Designing a minibinder for the copper chaperone PCu(A)C

A methionine in a loop of the target sits amid the site studied here, with strands on either side and further hydrophobic side chains nearby. The target is the copper chaperone PCu(A)C from Pseudoalteromonas, possibly just one domain of it, and the binder has 75 residues. All structures are computer models, and every binding effect is predicted from them rather than measured.

Target sequence: MYKRIMSALWMLLAVQSQAAEEALTIDSVVPSHMELAFPNDAKVYPDSSDFTVLNTVLMSNDSGERFATVTLKNQSSGRRTLTQKHLLALTANGQRIMPMELSEHFNGGETLSLTLSFGESKFPLLQVYTRN

Starting binder: DPVTVRSDDFSDDNLKGAVYLLLYAYMALEGYDAEIADIEVDRSEATVRLDDGTVLRIRFRIEDGIASIESVEEL

Structure prediction before any mutation:
Amino acid sequence: MYKRIMSALWMLLAVQSQAAEEALTIDSVVPSHMELAFPNDAKVYPDSSDFTVLNTVLMSNDSGERFATVTLKNQSSGRRTLTQKHLLALTANGQRIMPMELSEHFNGGETLSLTLSFGESKFPLLQVYTRN
Amino acid sequence: DPVTVRSDDFSDDNLKGAVYLLLYAYMALEGYDAEIADIEVDRSEATVRLDDGTVLRIRFRIEDGIASIESVEEL
């Protein structure tokens, strides 16, 4: 009896996980040269790195989970590891949030496109940025 | 100071992207609880439809590479 109930609970948990992987809608394609400024904007920076954002595609699903496909370049000649601490996203209400945990290796001068998850947010993402 | 977008290229899709950024920042500050469904830009105006059926007419200004919202009207 309880083993079949436990199996049903596992199926319910799996369904909830797949609901979080709903279809993504492209909200905007933001060119790297476009800069948004808020009034009284306090500057909040991610950890310094040699990564530069070249392009950003902002995406969301119906649950309000926010994603960005970001094209990044390692500007250094040496190997670097990108982590969530090197990135911040600006939300429409002026909050700055990190992406979910990530670790991605870049060779010197390498350019990669990564899809970053920022979790659930009432407000869409407007920009993803690095420091230096 | 108002919310602004700086760019060296406001042609075509870049202008639409700038309106997207300006409008979402505006909507968050004004407390709108809806998302943009469509943006149509014509000259210095945009017609925006939200997913709750609201239609906005936005007048925006671009000077020296800086775009800002001049006015927003609900239709």
């Amino acid at each position: 009896m309880y083993k079949r109930i436990m199996s049903a609970l596992w199926m319910l948990l799996a369904v909830q996980s797949q609901a979080a992987e709903e279809a993504l809608t492209i909200d905007s394609v933001v060119p790297s040269h476009m800069e948004l400024a808020f009034p009284n904007d306090a500057k909040v920076y991610p950890d310094s790195s040699d990564f530069t954002v070249l392009n950003t595609v902002l995406m969301s699903n119906d649950s309000g989970e926010r994603f960005a496909t970001v094209t990044l370049k390692n500007q250094s000649s040496g190997r670097r590891t990108l982590t969530q601490k090197h990135l911040l996203a600006l939300t429409a209400n002026g909050q700055r949030i990190m992406p979910m945990e990530l670790s991605e290796h870049f060779n010197g001068g390498e350019t990669l496109s990564l899809t970053l998850s920022f979790g659930e947010s009432k407000f869409p993402l407007l920009q993803v940025y690095t420091r230096n | 100071d108002p919310v602004t977008v700086r760019s060296d290229d406001f042609s075509d899709d870049n202008l639409k992207g700038a309106v997207y950024l300006l409008l979402y920042a505006y909507m968050a500050l004004e407390g709108y609880d809806a998302e943009i469904a469509d943006i149509e830009v014509d000259r210095s105006e945009a017609t925006v439809r939200l997913d709750d059926g609201t239609v906005l007419r936005i007048r925006f200004r671009i000077e020296d590479g800086i775009a800002s919202i001049e006015s927003v009207e609900e239709l």

At the start, the binder's first strand pairs with the target backbone at E35 and A37. Its first helix lies across target M34, V30, L126 and F38. Each mutant is made from the best design so far, called the incumbent, and compared with it. Replacements are always in the binder, and target residues are identified as such.

Give a verdict on Y20A/D33E: is predicted binding tighter, looser or the same? Result: looser. In the helix, Y20 rests against target D27 and S28, while loop residue D33 only grazes target K122. Alanine plausibly leaves that surface uncovered, but the mutant has no reliable pose in which to check.

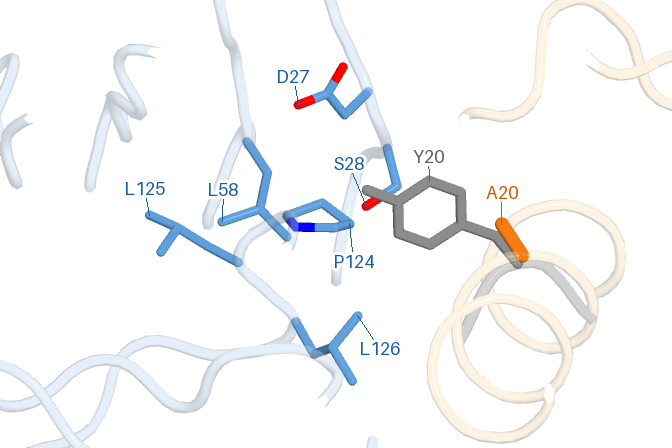
Y20A near target D27, S28 and L126, with the old side chain gray, the new one orange and target residues blue. Only one of the repeated predictions is pictured each time, with dashes for its possible hydrogen bonds; the text goes by what most predictions agree on, which may be fewer bonds.

Is predicted binding gained or reduced with D1L/D8S/L21W? Result: reduced. Both aspartates are peripheral loop residues, whereas helical L21 nestles among target V30, M34 and L126. Tryptophan may be too large there, though the mutant cannot be placed with confidence.

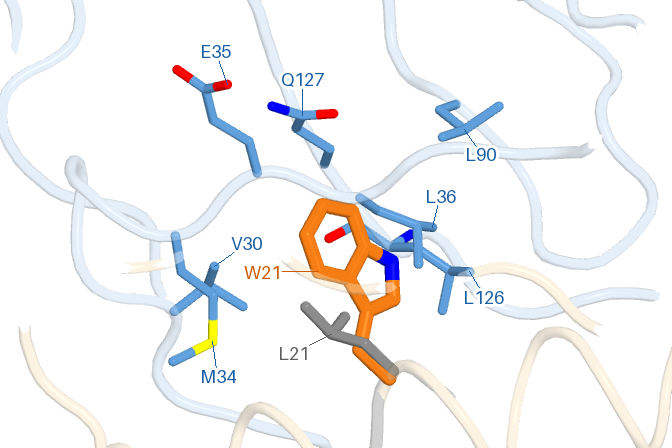
L21W, laid onto the earlier pose, beside target V30, M34 and L126.

Is R6V/D8E/A18K predicted to strengthen or weaken binding? Result: to weaken it greatly. In the incumbent, R6 pairs through its backbone with target E35, D8 brushes target H33, and helical A18 touches target M34. A long, charged lysine could suit that methionine poorly, but no dependable pose emerges.

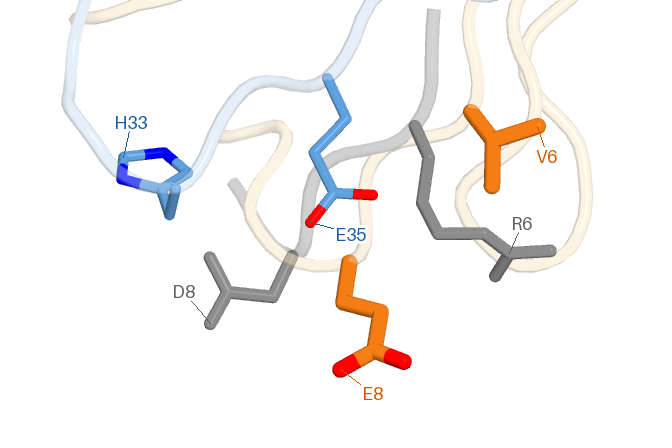
R6V and D8E, laid onto the earlier pose, near target H33 and E35.

Does R6Y/E35R weaken or strengthen modelled binding? Result: it strengthens it greatly, and this mutant becomes the incumbent. Strand position 6 keeps its backbone hydrogen bond to target E35. The binder's own E35, in a loop, gives up a salt bridge with target R66, and the new arginine lies against target T25. Binder Y20 also reaches target V30. The charge reversal may suit a target with several acidic residues nearby, but neither replacement can be credited alone.

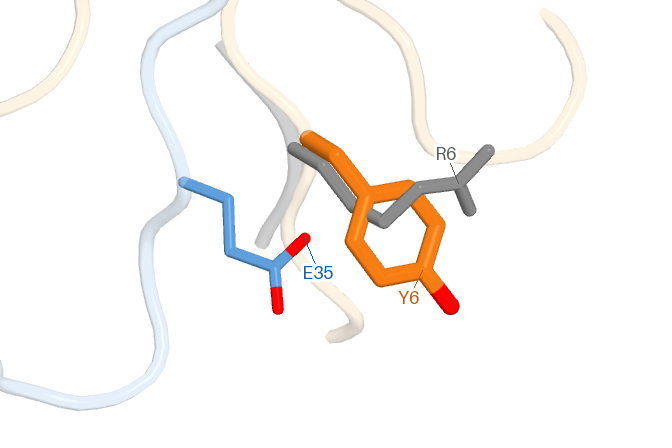
R6Y beside target E35.

How does D1E/T4I stack up against the incumbent on predicted binding? Result: behind it. Isoleucine preserves the strand's backbone bond to target A37 and adds nonpolar contact with it. At the chain's tip, glutamate has less contact with target P39 than aspartate has. These small shifts do not clearly explain the loss.

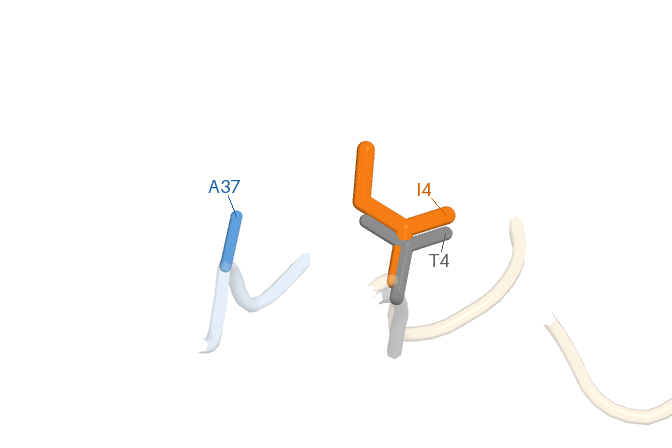
T4I beside target A37.

What is the verdict on D1G/A18W: tighter, looser or the same in the model? Result: looser. Glycine nearly loses target P39, and W18 touches target M34 as alanine does. Binder A25 and L29 gain contacts with target L36 and F38, respectively, but V5 loses target M34, Y20 loses target V30 and R35 leaves target T25. The bulky ring may be shifting the fit.

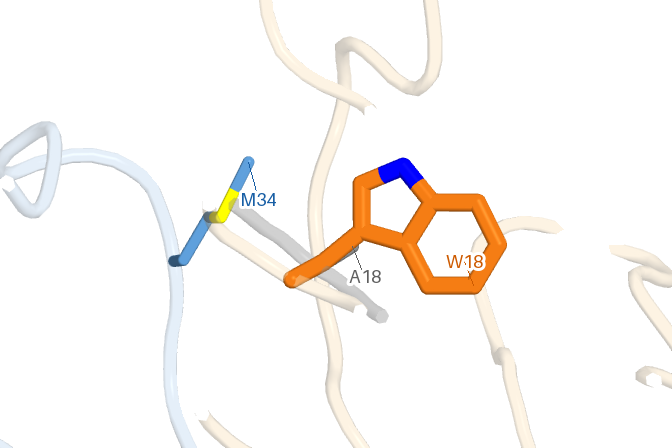
A18W beside target M34.

With V3P/Y6R/Y20W, is computed binding gained or reduced? Result: reduced. Just before the strand, V3 touches target L36 and F38, while proline reaches only F38. Position 6 keeps its backbone pairing. W20 retains the tyrosine's partners and adds a hydrogen bond to the backbone of target D27. Lost cover over target L36 is one possible cost.

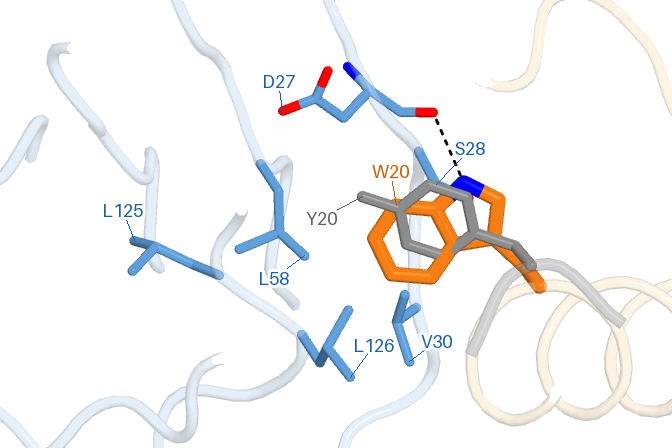
Y20W among target D27, S28, V30, L58 and L126.

Is S7T/Y24W expected to strengthen or weaken binding? Result: to weaken it greatly. Loop position 7 stays against target M34 but loses its hydrogen bond to target H33. In the helix, W24 keeps target P124 and L126 and extends to target D27. Binder Y20 loses target V30 while gaining a bond to the target D27 backbone, and R35 leaves target T25. The larger ring may unsettle its neighbours, though its effect is not isolated.

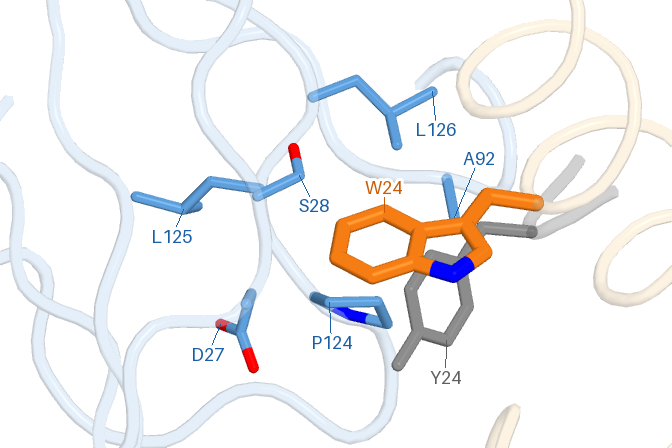
Y24W near target D27, P124 and L126.

Does N14Q/Y20W/A25I weaken or strengthen predicted binding? Result: it weakens it sharply. All are helix positions: N14 meets target M34, Y20 spans a patch including target D27 and L126, and A25 faces target F38. Each side chain grows, so crowding is plausible, but the mutant's placement is too uncertain to tell.

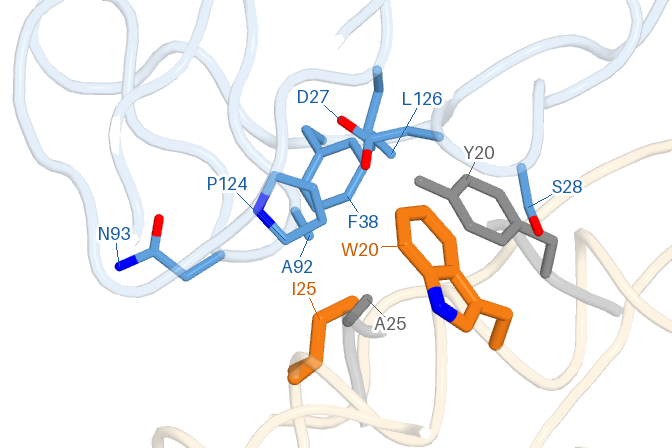
Y20W and A25I near target D27, S28, F38 and L126.

Where does P2K/A25G/R35H stand against the incumbent on modelled binding? Result: far behind. Position 2 remains peripheral. Glycine removes the methyl group that meets target F38, and it generally destabilizes helices. H35 trades target T25 for P124 and a hydrogen bond to the target K122 backbone. Binder A28 loses target A92 and F123, which suggests that this end of the helix sits less well.

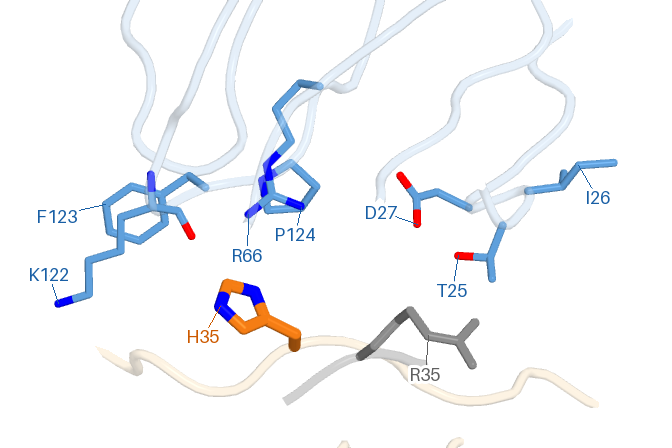
R35H near target T25, K122 and P124.

Give a verdict on Y20M/L21F: is computed binding tighter, looser or the same? Result: much looser. Y20 covers target D27, S28, V30, L58 and L126, of which methionine keeps only S28. F21 retains target V30 and L126 and adds L36. Either the reduced coverage or the extra bulk at position 21 could be responsible.

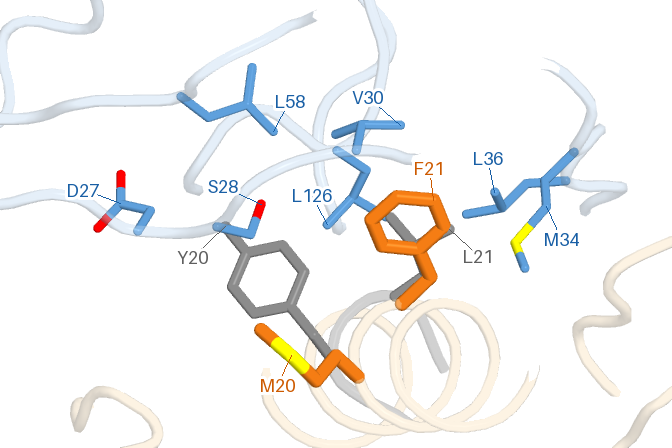
L21F and Y20M near target S28, V30, L36 and L126.

Is predicted binding gained or reduced with Y6R/S7Y/G17T? Result: gained, and the mutant becomes the incumbent. R6 keeps the backbone pairing with target E35. Y7 gives up serine's hydrogen bond but spreads over target P31, H33 and M34. In the helix, G17 scarcely reaches target M34, whereas threonine contacts both V30 and M34 and hydrogen bonds to the target V29 backbone. Binder N14 and A18 lose target M34, and Y20 loses target V30. The new side chains appear to cover this loop better, though the gain belongs to the set.

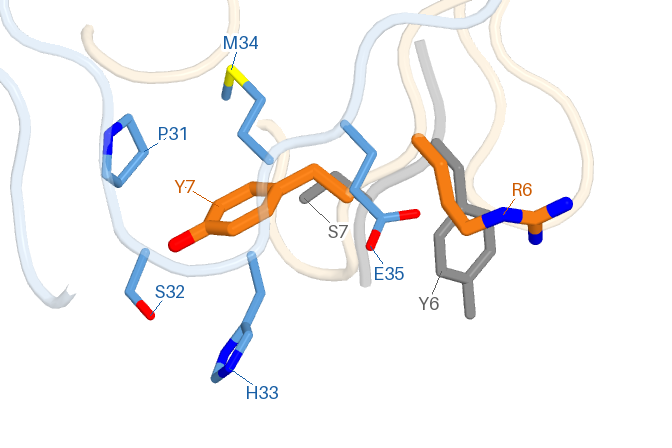
S7Y and Y6R beside target P31, H33, M34 and E35.

Is Y24Q predicted to strengthen or weaken binding? Result: to strengthen it, so Q24 joins the incumbent. Glutamine touches target P124 and L126 just as tyrosine does, and binder R35 gains a hydrogen bond to the target D62 backbone. This lone replacement shows that the position needs no ring. A slimmer side chain may let the neighbouring loop settle.

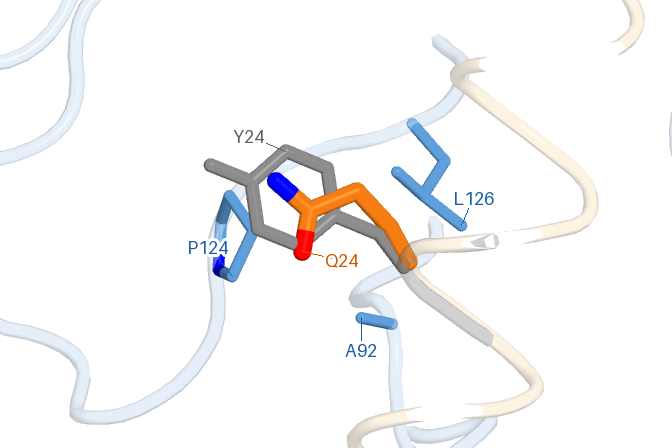
Y24Q near target A92, P124 and L126.

Does D1V/L22F/A28I weaken or strengthen expected binding? Result: it weakens it greatly. D1 and helical L22 only skim target P39 and L36, respectively, but A28 fits against target A92, N93 and F123. Branched isoleucine may overfill that spot, though the model offers no trustworthy pose.

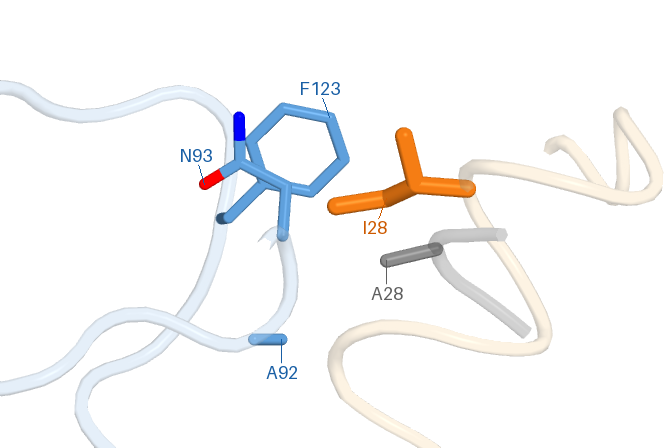
A28I, laid onto the earlier pose, beside target A92, N93 and F123.

How does P2A/V3A/A18D compare with the incumbent on predicted binding? Result: far behind. P2 is peripheral, V3 covers target L36 and F38, and A18 lies by target M34. Trimming the valine and putting a charge beside methionine could both hurt, but the mutant's position remains unresolved.

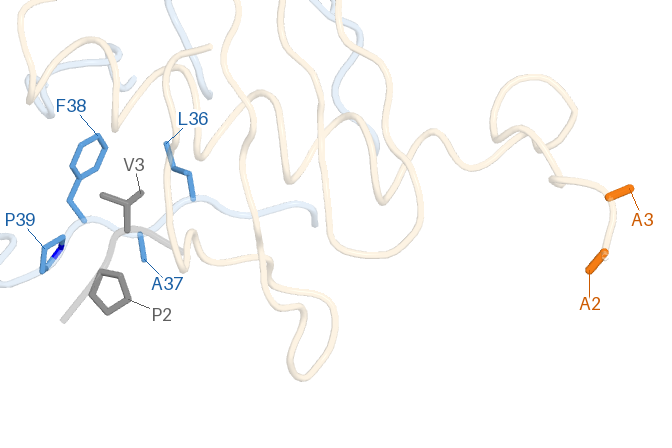
V3A and P2A, laid onto the earlier pose, near target L36, A37, F38 and P39.

Does Y20R make modelled binding tighter, looser or the same? Result: about the same, so Y20 stays. Arginine exchanges the ring's contact with target D27 and S28 for a hydrogen bond to the D27 backbone. Binder V5 and L21 gain target L36, while T17 loses its hydrogen bond, L21 loses target M34 and Q24 loses target P124. The gains and losses seem to cancel.

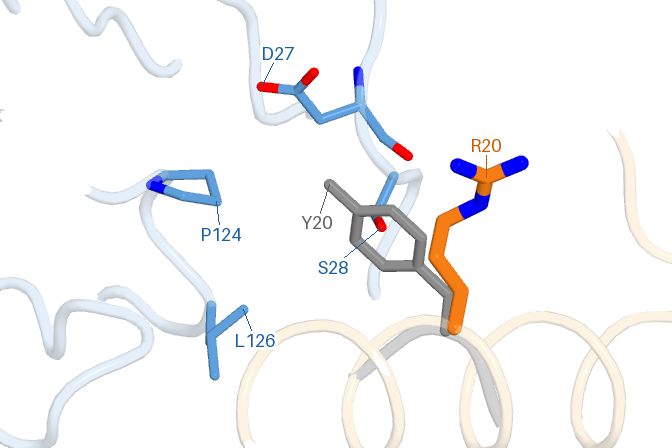
Y20R near target D27, S28, P124 and L126.

Is computed binding gained or reduced with R6Y? Result: greatly reduced. The backbone bond to target E35 survives, and binder V5 and L29 gain target L36 and F38, respectively. However, T17 loses both its bond to target V29 and its contact with target V30. Arginine may help through attraction to target E35, although no salt bridge is seen. Since R6Y is also part of the successful R6Y/E35R, either its effect depends on its surroundings or E35R drives that earlier gain.

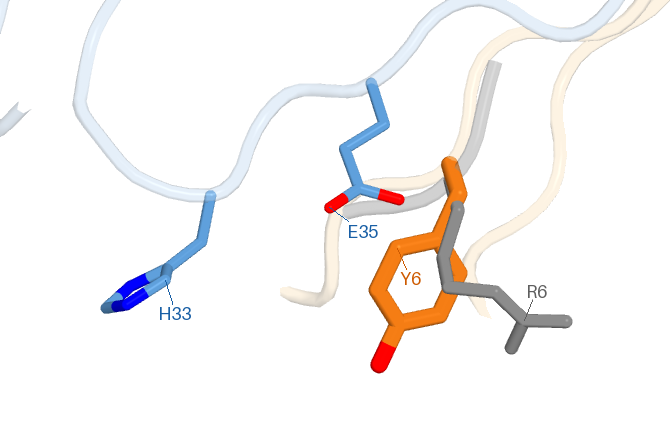
R6Y near target H33 and E35.

The best design overall carries S7Y/G17T/Y24Q/E35R, with position 6 back at its original arginine. It is predicted to bind far better than the start, with a confidently modelled interface in which R35 forms a salt bridge to target D62.

Final binder: DPVTVRYDDFSDDNLKTAVYLLLQAYMALEGYDARIADIEVDRSEATVRLDDGTVLRIRFRIEDGIASIESVEEL

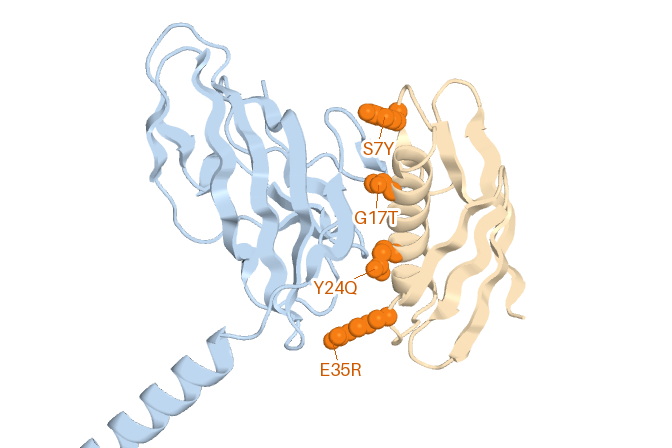
The final complex, with the target pale blue, the binder pale orange and side chains that differ from the start as orange spheres.

The predictions favor a binder whose positions 4 and 6 pair through their backbones with target A37 and E35, with arginine preferred over tyrosine at 6 in the final setting. They favor nonpolar cover for target M34, L36, F38 and L126, supplied by V3, V5, A18, L21 and A25. Around the methionine loop, they favor an aromatic at 7 together with a small hydrogen-bonding residue at 17. Glutamine beats tyrosine at 24, arginine at 35 complements target D62, and position 20 accepts tyrosine or arginine.

The changes to avoid are less certain, because most come in combinations. Mutants are predicted to fare worse when they enlarge A18, L21 or A28, put a charge at 18, replace V3, or swap A25 for either glycine or isoleucine. An added contact alone is a poor guide, since several weaker mutants gain one while losing others elsewhere.